# Minibinder substitutions against ATP synthase subunit delta

The target is ATP synthase subunit delta from Bacillota.

Target sequence: MAELVGKRYASSLFEVGIELNKLDDFHSQLEFIEKTFRSEEKLIQILEHPRISKGEKRRMLENIFTQNISKEILNFLFIIIDKRREDSLMDIVREYNTLFKEYKGILEIEAVTAVSMKEDAKEKLKLVLKNRFKKEIQLSNSIDPSIIGGVVLKMDNKVIDSSLKSQLKEMESIIKGVSL

Starting binder: DLIKQMMKDAIRNDPGIKKMIDDFFEGLANDLLPDLSKKDKKKAKKLMKKAFTDYLLRAVDSDDPRKLFLEATQEIIQIIRDFLKEHRKRAANN

Co-folded model of the target and the binder:
């Protein structure tokens, strides 16, 4: 149940990070929070202690973190305290990191053109592809004079390669199972 | 749309995909057509690769890619049967 709660809170914070364009900043700040709690066992004990008031827990976090984390992350920690989810904090950080790594997946795309692309054309194409795929785009340009107009896009095919391997294995199984 | 075009371009041009398909049908020809000449194995491999590649390209645009997969599988089975039949015919005439 703590893992499911961690997913819900992490997803909510991640959506705020997208909206505010602060995903990287939030990632760094959550890593700092994790390191601080791992190095100071007493902080975890205080945060999870049932007889320490919400107000005392909030002041502790404020005193420790105000210089190193943004108001958004500090307020998020306050919400965790207010909802009595302190024991899920490390799960929330881990789930945010999972979402962050999935989002930062880099899609490598090769644009094959008859002539070299201008830098502004590359940037425009990169923005179109980024918006379409919702991924960070690593765009390269290769020149093939035999192309008659237009642009041929080649992408990193890790997903296609996986699907292809599965289909070839199934086809092999069918063919070898038939009387020839 | 742009995703479909990217998939088709990868199928046509990506060296890794091409190598994977080539290696698979090379192995299949060696496993199922071991007694054919090197020339006839290469012909069979080429035909099987074409059938599979044509299926992949059509599947990108298809509402029923499973049907196309099974059709390509049957076409490849028939290619193998035809080469085995021709090989046995040539061996009998010797």
């Amino acid at each position: 149940m703590a893992e499911l709660v961690g997913k819900r809170y992490a997803s909510s914070l991640f959506e705020v990070g997208i909206e505010l364009n602060k995903l990287d900043d939030f990632h760094s700040q959550l890593e700092f929070i994790e390191k601080t709690f791992r190095s100071e066992e007493k902080l975890i004990q205080i945060l999870e202690h049932p007889r320490i008031s919400k107000g005392e827990k909030r002041r502790m976090l404020e005193n420790i973190f105000t210089q190193n984390i943004s108001k958004e992350i500090l307020n998020f920690l306050f919400i965790i305290i207010d909802k009595r989810r302190e024991d899920s904090l490390m799960d929330i950080v881990r789930e945010y990191n999972t979402l962050f790594k999935e989002y930062k997946g880099i899609l490598e795309i090769e644009a094959v053109t008859a002539v070299s692309m201008k830098e502004d054309a590359k940037e425009k194409l990169k923005l179109v592809l980024k918006n379409r795929f919702k991924k960070e785009i690593q765009l390269s340009n290769s020149i093939d004079p035999s192309i008659i107009g237009g642009v041929v896009l080649k992408m990193d095919n890790k997903v296609i390669d996986s699907s292809l391997k599965s289909q070839l294995k199934e086809m092999e199984s069918i063919i070898k199972g038939v009387s020839l | 749309d742009l995703i479909k075009q990217m998939m088709k371009d990868a199928i046509r041009n990506d060296p890794g995909i091409k190598k994977m398909i080539d290696d698979f049908f090379e192995g299949l020809a060696n496993d199922l057509l071991p007694d054919l000449s090197k020339k006839d194995k290469k012909k069979a491999k080429k035909l099987m690769k074409k059938a599979f590649t044509d299926y992949l390209l059509r599947a990108v645009d298809s509402d029923d890619p499973r049907k196309l997969f099974l059709e390509a599988t049957q076409e490849i089975i028939q290619i193998i049967r035809d080469f085995l039949k021709e090989h046995r015919k040539r061996a009998a005439n010797n």

All structures and binding effects here are computed, not measured, and may be mistaken.

1. The first mutant combines Lys4→Phe, in the binder's N-terminal loop, with Gln78→Lys, in helix 4. Neither original residue has a steady target contact. The ranking is essentially unchanged, so the starting design remains the current lead. Phe4 grazes target Gln167, binder Leu2 and Met7 gain packing, and binder Met20 leaves target Lys165, with no evident net benefit.

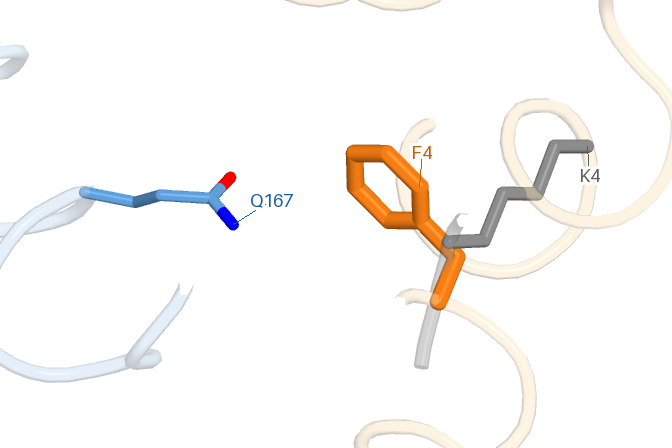
Lys4→Phe beside target Gln167, with the old side chain gray, the new one orange and target residues blue. Dashes in these pictures mark polar contacts in a single prediction; the text counts only contacts that most of the models share.

2. Ala10→Glu replaces a helix 1 residue that only brushes target Ile160. Predicted affinity holds level. Glu10 finds no steady partner, and the alanine's marginal contact appears dispensable.

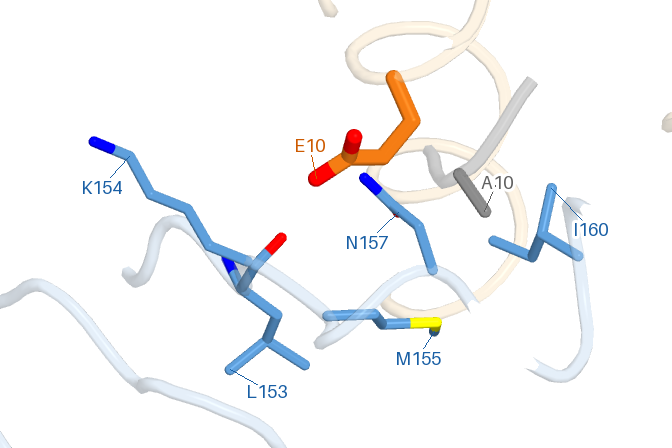
Ala10→Glu with target Leu153, Lys154, Met155, Asn157 and Ile160.

3. Asp9→Ile in helix 1 accompanies Ile17→Thr in helix 2. Asp9 has no lasting contact, while Ile17 rests against target Leu164. This mutant ranks alongside the current lead. In a shifted pose, Thr17 keeps that packing and hydrogen-bonds to target Asp161, perhaps offsetting its smaller hydrophobic surface. Ile9 stays unengaged.

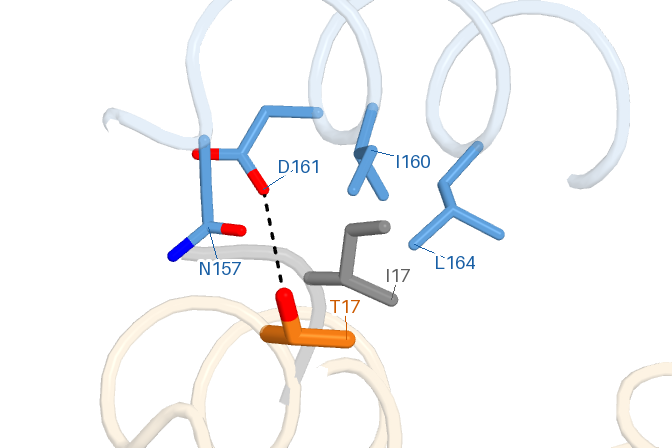
Ile17→Thr with target Asn157, Ile160, Asp161 and Leu164.

4. Phe25→Tyr in helix 2 is paired with Arg81→Ile in helix 4. Phe25 lightly touches target Leu168 and Met171, and Arg81 hydrogen-bonds to the backbone of target Ser179. Predicted affinity decreases, and the pair is dropped. The mutant cannot be placed reliably on the target. A hydroxyl near hydrophobic residues, or the loss of a long, charged side chain, could be responsible.

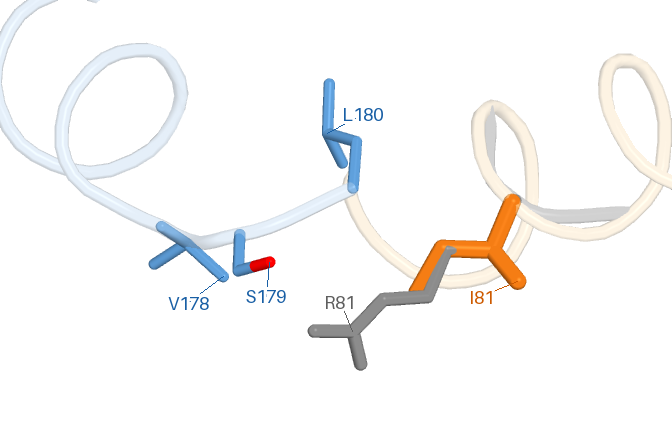
Arg81→Ile, laid onto the earlier design's pose, with target Val178, Ser179 and Leu180.

5. Lys4→Phe is tried alone, replacing the loop lysine that lacks a steady partner. The ranking stays about where it was. Phe4 skims target Gln167, binder Leu2 meets target Leu125, and binder Ile3 meets target Val151 and Ser162. Binder Met20 loses target Lys165, which may cancel those gains.

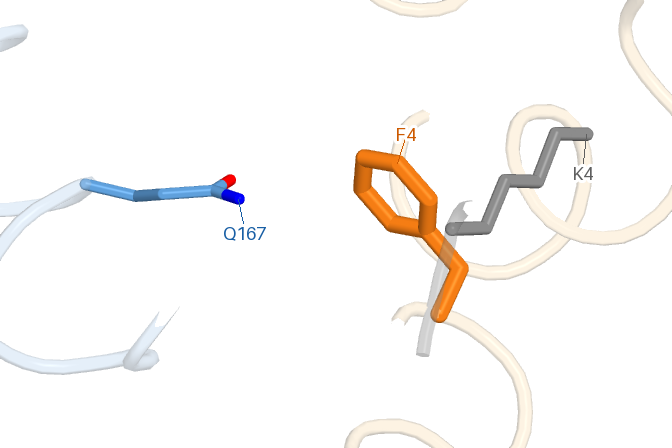
Lys4→Phe near target Gln167.

6. Met20→Tyr alters a helix 2 residue lying against target Leu164, Lys165 and Leu168. There is no appreciable change in predicted affinity. Tyr20 keeps the latter two and trades Leu164 for target Ile148, suggesting that an aromatic ring can supply comparable nonpolar packing.

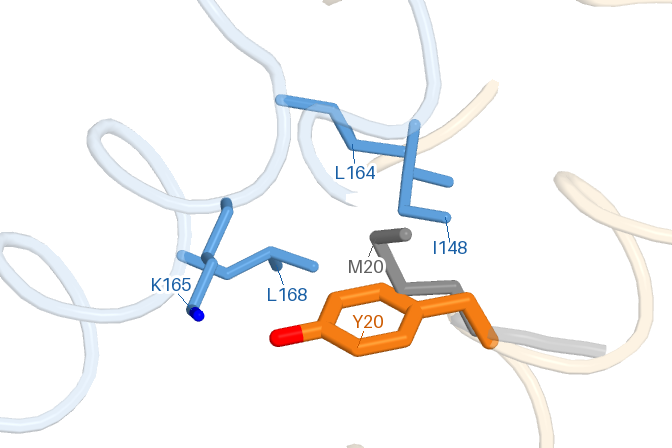
Met20→Tyr with target Ile148, Leu164, Lys165 and Leu168, the old binder laid onto the new pose.

7. Gly16→Ala adds a methyl group at a helix 2 position with no stable target contact. The mutant roughly ties with the current lead. The pose moves, but Ala16 gains no partner. Alanine generally favors helices more than glycine does, yet no advantage shows here.

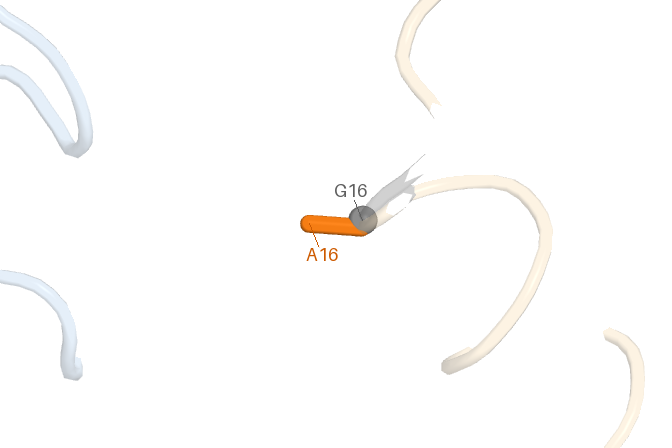
Gly16→Ala, with the old binder laid onto the new pose.

8. Met6→Leu changes a loop residue that does not steadily engage the target. Predicted affinity is much the same. Leu6 is equally unengaged, so this hydrophobic exchange probably leaves the interface undisturbed.

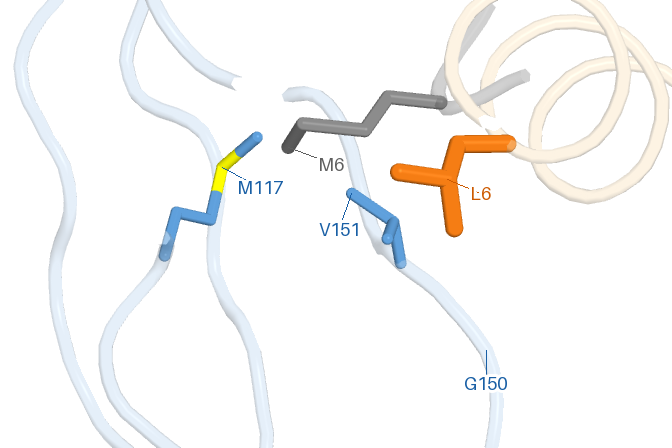
Met6→Leu with target Met117, Gly150 and Val151, the old binder superimposed on the new pose.

9. Phe24→Leu in helix 2 comes with Ile77→Leu in helix 4. Phe24 sits against target Leu168 and Glu172, and Ile77 against target Ile175 and Val178. The mutant ranks lower and is set aside. Its modelled pose is too uncertain to yield contacts. Both substitutions preserve hydrophobicity, so size or shape likely matters at one or both sites.

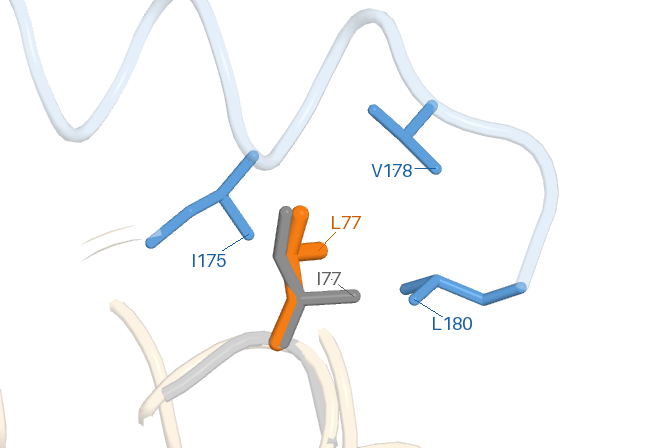
Ile77→Leu, laid onto the earlier design's pose, with target Ile175, Val178 and Leu180.

10. Ala10→Glu is combined with Asp54→Glu in helix 3. Ala10 grazes target Ile160, and Asp54 has no persistent contact. The ranking hardly moves. Neither glutamate settles against the target, which probably explains the lack of effect.

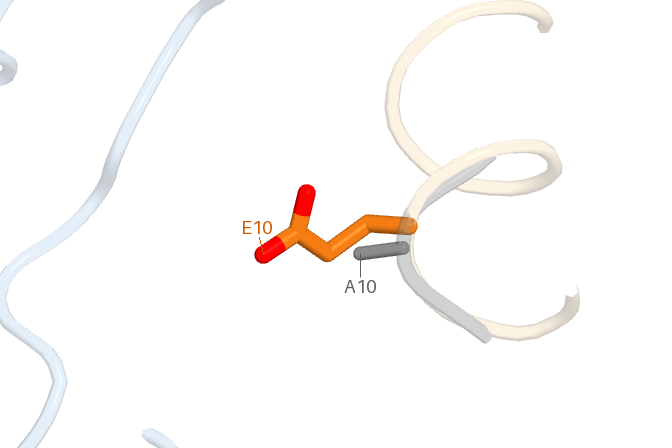
Ala10→Glu, with the old binder superimposed on the new pose.

11. Arg81→Lys replaces the helix 4 arginine that hydrogen-bonds to the backbone of target Ser179. Predicted affinity is about equal, and the starting design is still the current lead. The pose shifts, bringing binder Lys81 and Leu84 against target Leu180. That packing may compensate for the lost hydrogen bond.

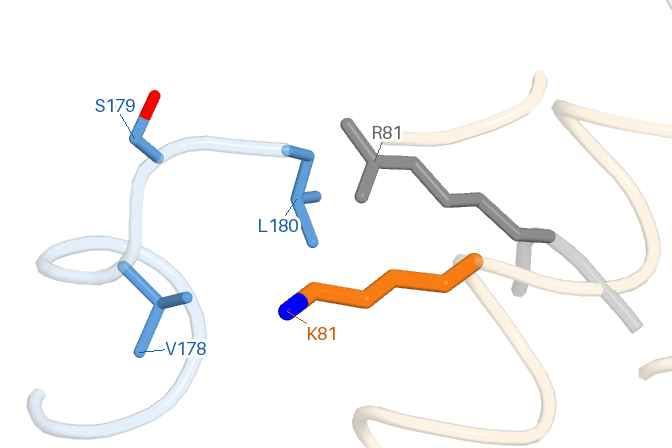
Arg81→Lys with target Val178, Ser179 and Leu180.

12. Lys4→Phe and Ala10→Glu are made together. Lys4 has no steady partner, and Ala10 just reaches target Ile160. This mutant ranks higher and becomes the current lead. In a shifted pose, Glu10 lies against target Gly149 and hydrogen-bonds to the backbone of Gly150, while Phe4 only brushes target Gln167. Binder Leu2 and Ile3 gain the contacts seen in mutant 5, and binder Met20 loses target Lys165 and Leu168. Neither substitution helps alone, so they appear to cooperate. Phe4 may favor a loop arrangement that lets the carboxylate reach the backbone left accessible by the target's glycines.

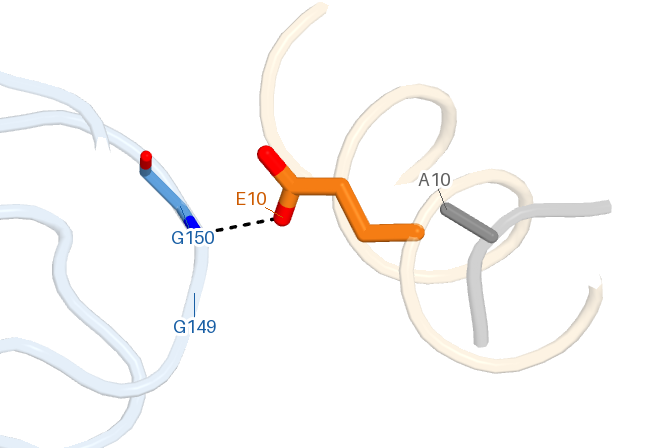
Ala10→Glu with target Gly149 and Gly150, the old binder laid onto the new pose.

13. Met7→Ser shortens a loop residue that, in the current lead, contacts target Gly150, Ser163 and Leu164. Predicted affinity increases, and the mutant takes over as the current lead. Ser7 has no steady contact, but the binder's N-terminus changes partners. Asp1 forms a salt bridge with target Arg132, Leu2 moves from target Lys124 and Leu125 to Gln167, and Ile3 exchanges target Val151 for Leu129. A small polar side chain may free the loop to settle more favorably.

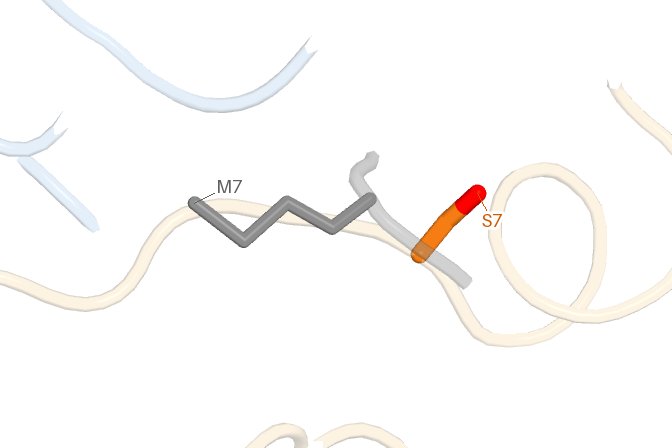
Met7→Ser, with the old binder superimposed on the new pose.

14. The reversion Phe4→Lys is paired with Met20→Glu. Phe4 lightly touches target Gln167, and in the current lead Met20 nestles among target Ile148, Leu164, Lys165 and Leu168. The mutant ranks far lower and is not kept. Lys4 has no stable contact, and Glu20 retains only Ile148 and Leu164. Binder Met6 gains target Gly149, but binder Ile3, Ile17 and Leu56 lose target Leu129, Gly149 and Leu164, respectively. A charge in this largely hydrophobic patch is probably costly, although removing Phe4 may also undo its apparent cooperation with Glu10.

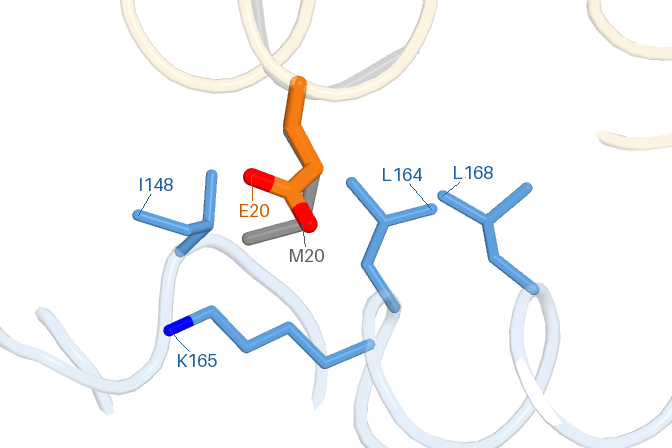
Met20→Glu with target Ile148, Leu164, Lys165 and Leu168.

15. Met6→Arg changes a loop residue that now rests on target Gly150. Predicted affinity decreases sharply, so Met6 stays. Arg6 hydrogen-bonds to the backbone of target Ile148, but binder Ile3 loses target Leu129, and binder Ile17 loses target Ile148 and Gly149. The long, charged side chain seems to disrupt packing worth more than the new bond.

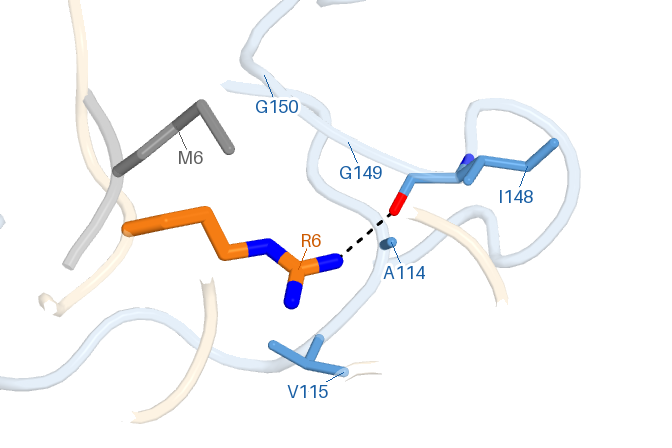
Met6→Arg with target Ala114, Val115, Ile148, Gly149 and Gly150.

16. Leu2→Met replaces the loop residue lying against target Gln167. The mutant ranks about level with the current lead, which is retained. Met2 makes the same contact, suggesting that either nonpolar side chain serves.

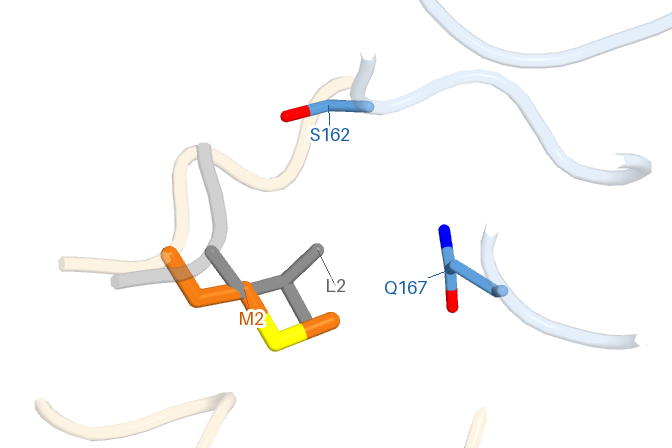
Leu2→Met with target Ser162 and Gln167.

The best design overall is mutant 13, carrying Lys4→Phe, Met7→Ser and Ala10→Glu. It ranks far higher than the start, and its interface is predicted with confidence.

Final binder: DLIFQMSKDEIRNDPGIKKMIDDFFEGLANDLLPDLSKKDKKKAKKLMKKAFTDYLLRAVDSDDPRKLFLEATQEIIQIIRDFLKEHRKRAANN

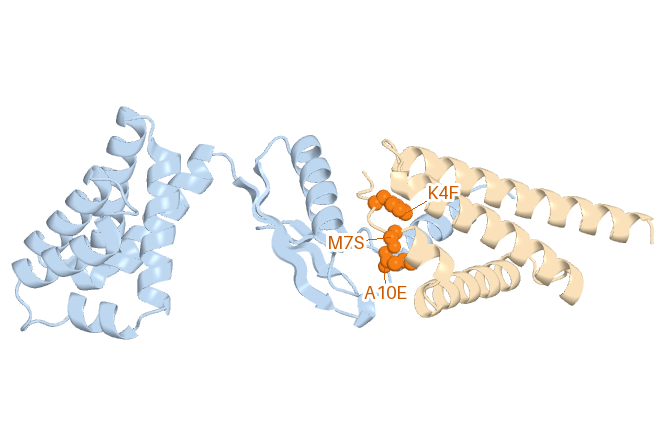
The final complex, with the target pale blue, the binder pale orange and side chains that differ from the start as orange spheres.

The predictions favor a broad hydrophobic face against the target's C-terminal helix and tail. Binder Ile17, Met20, Phe24, Phe25, Phe52 and Leu56 cover the patch around target Leu164 and Leu168. Binder Leu32, Phe69, Thr73, Ile76, Ile77 and Ile80 extend the packing along target Met171, Ile174, Ile175, Val178 and Leu180. Polar contacts border this face: binder Asp31 and Arg66 form salt bridges with target Lys176 and Glu170, while binder Tyr55 and Arg81 hydrogen-bond to target Gln167 and the Ser179 backbone. In the starting binder, Thr17, Tyr20 and Lys81 are tolerated without gain.

The predicted improvements come from the binder's N-terminal region. They favor aromatic Phe4 together with acidic Glu10, which reaches the target's glycine-rich loop in mutant 12, and a small serine at position 7, with Asp1 and Ile3 engaging target Arg132 and Leu129. They disfavor arginine at position 6, despite its added hydrogen bond. They also disfavor Glu20 with Lys4, Tyr25 with Ile81, and Leu24 with Leu77, although the blame within each pair remains unresolved.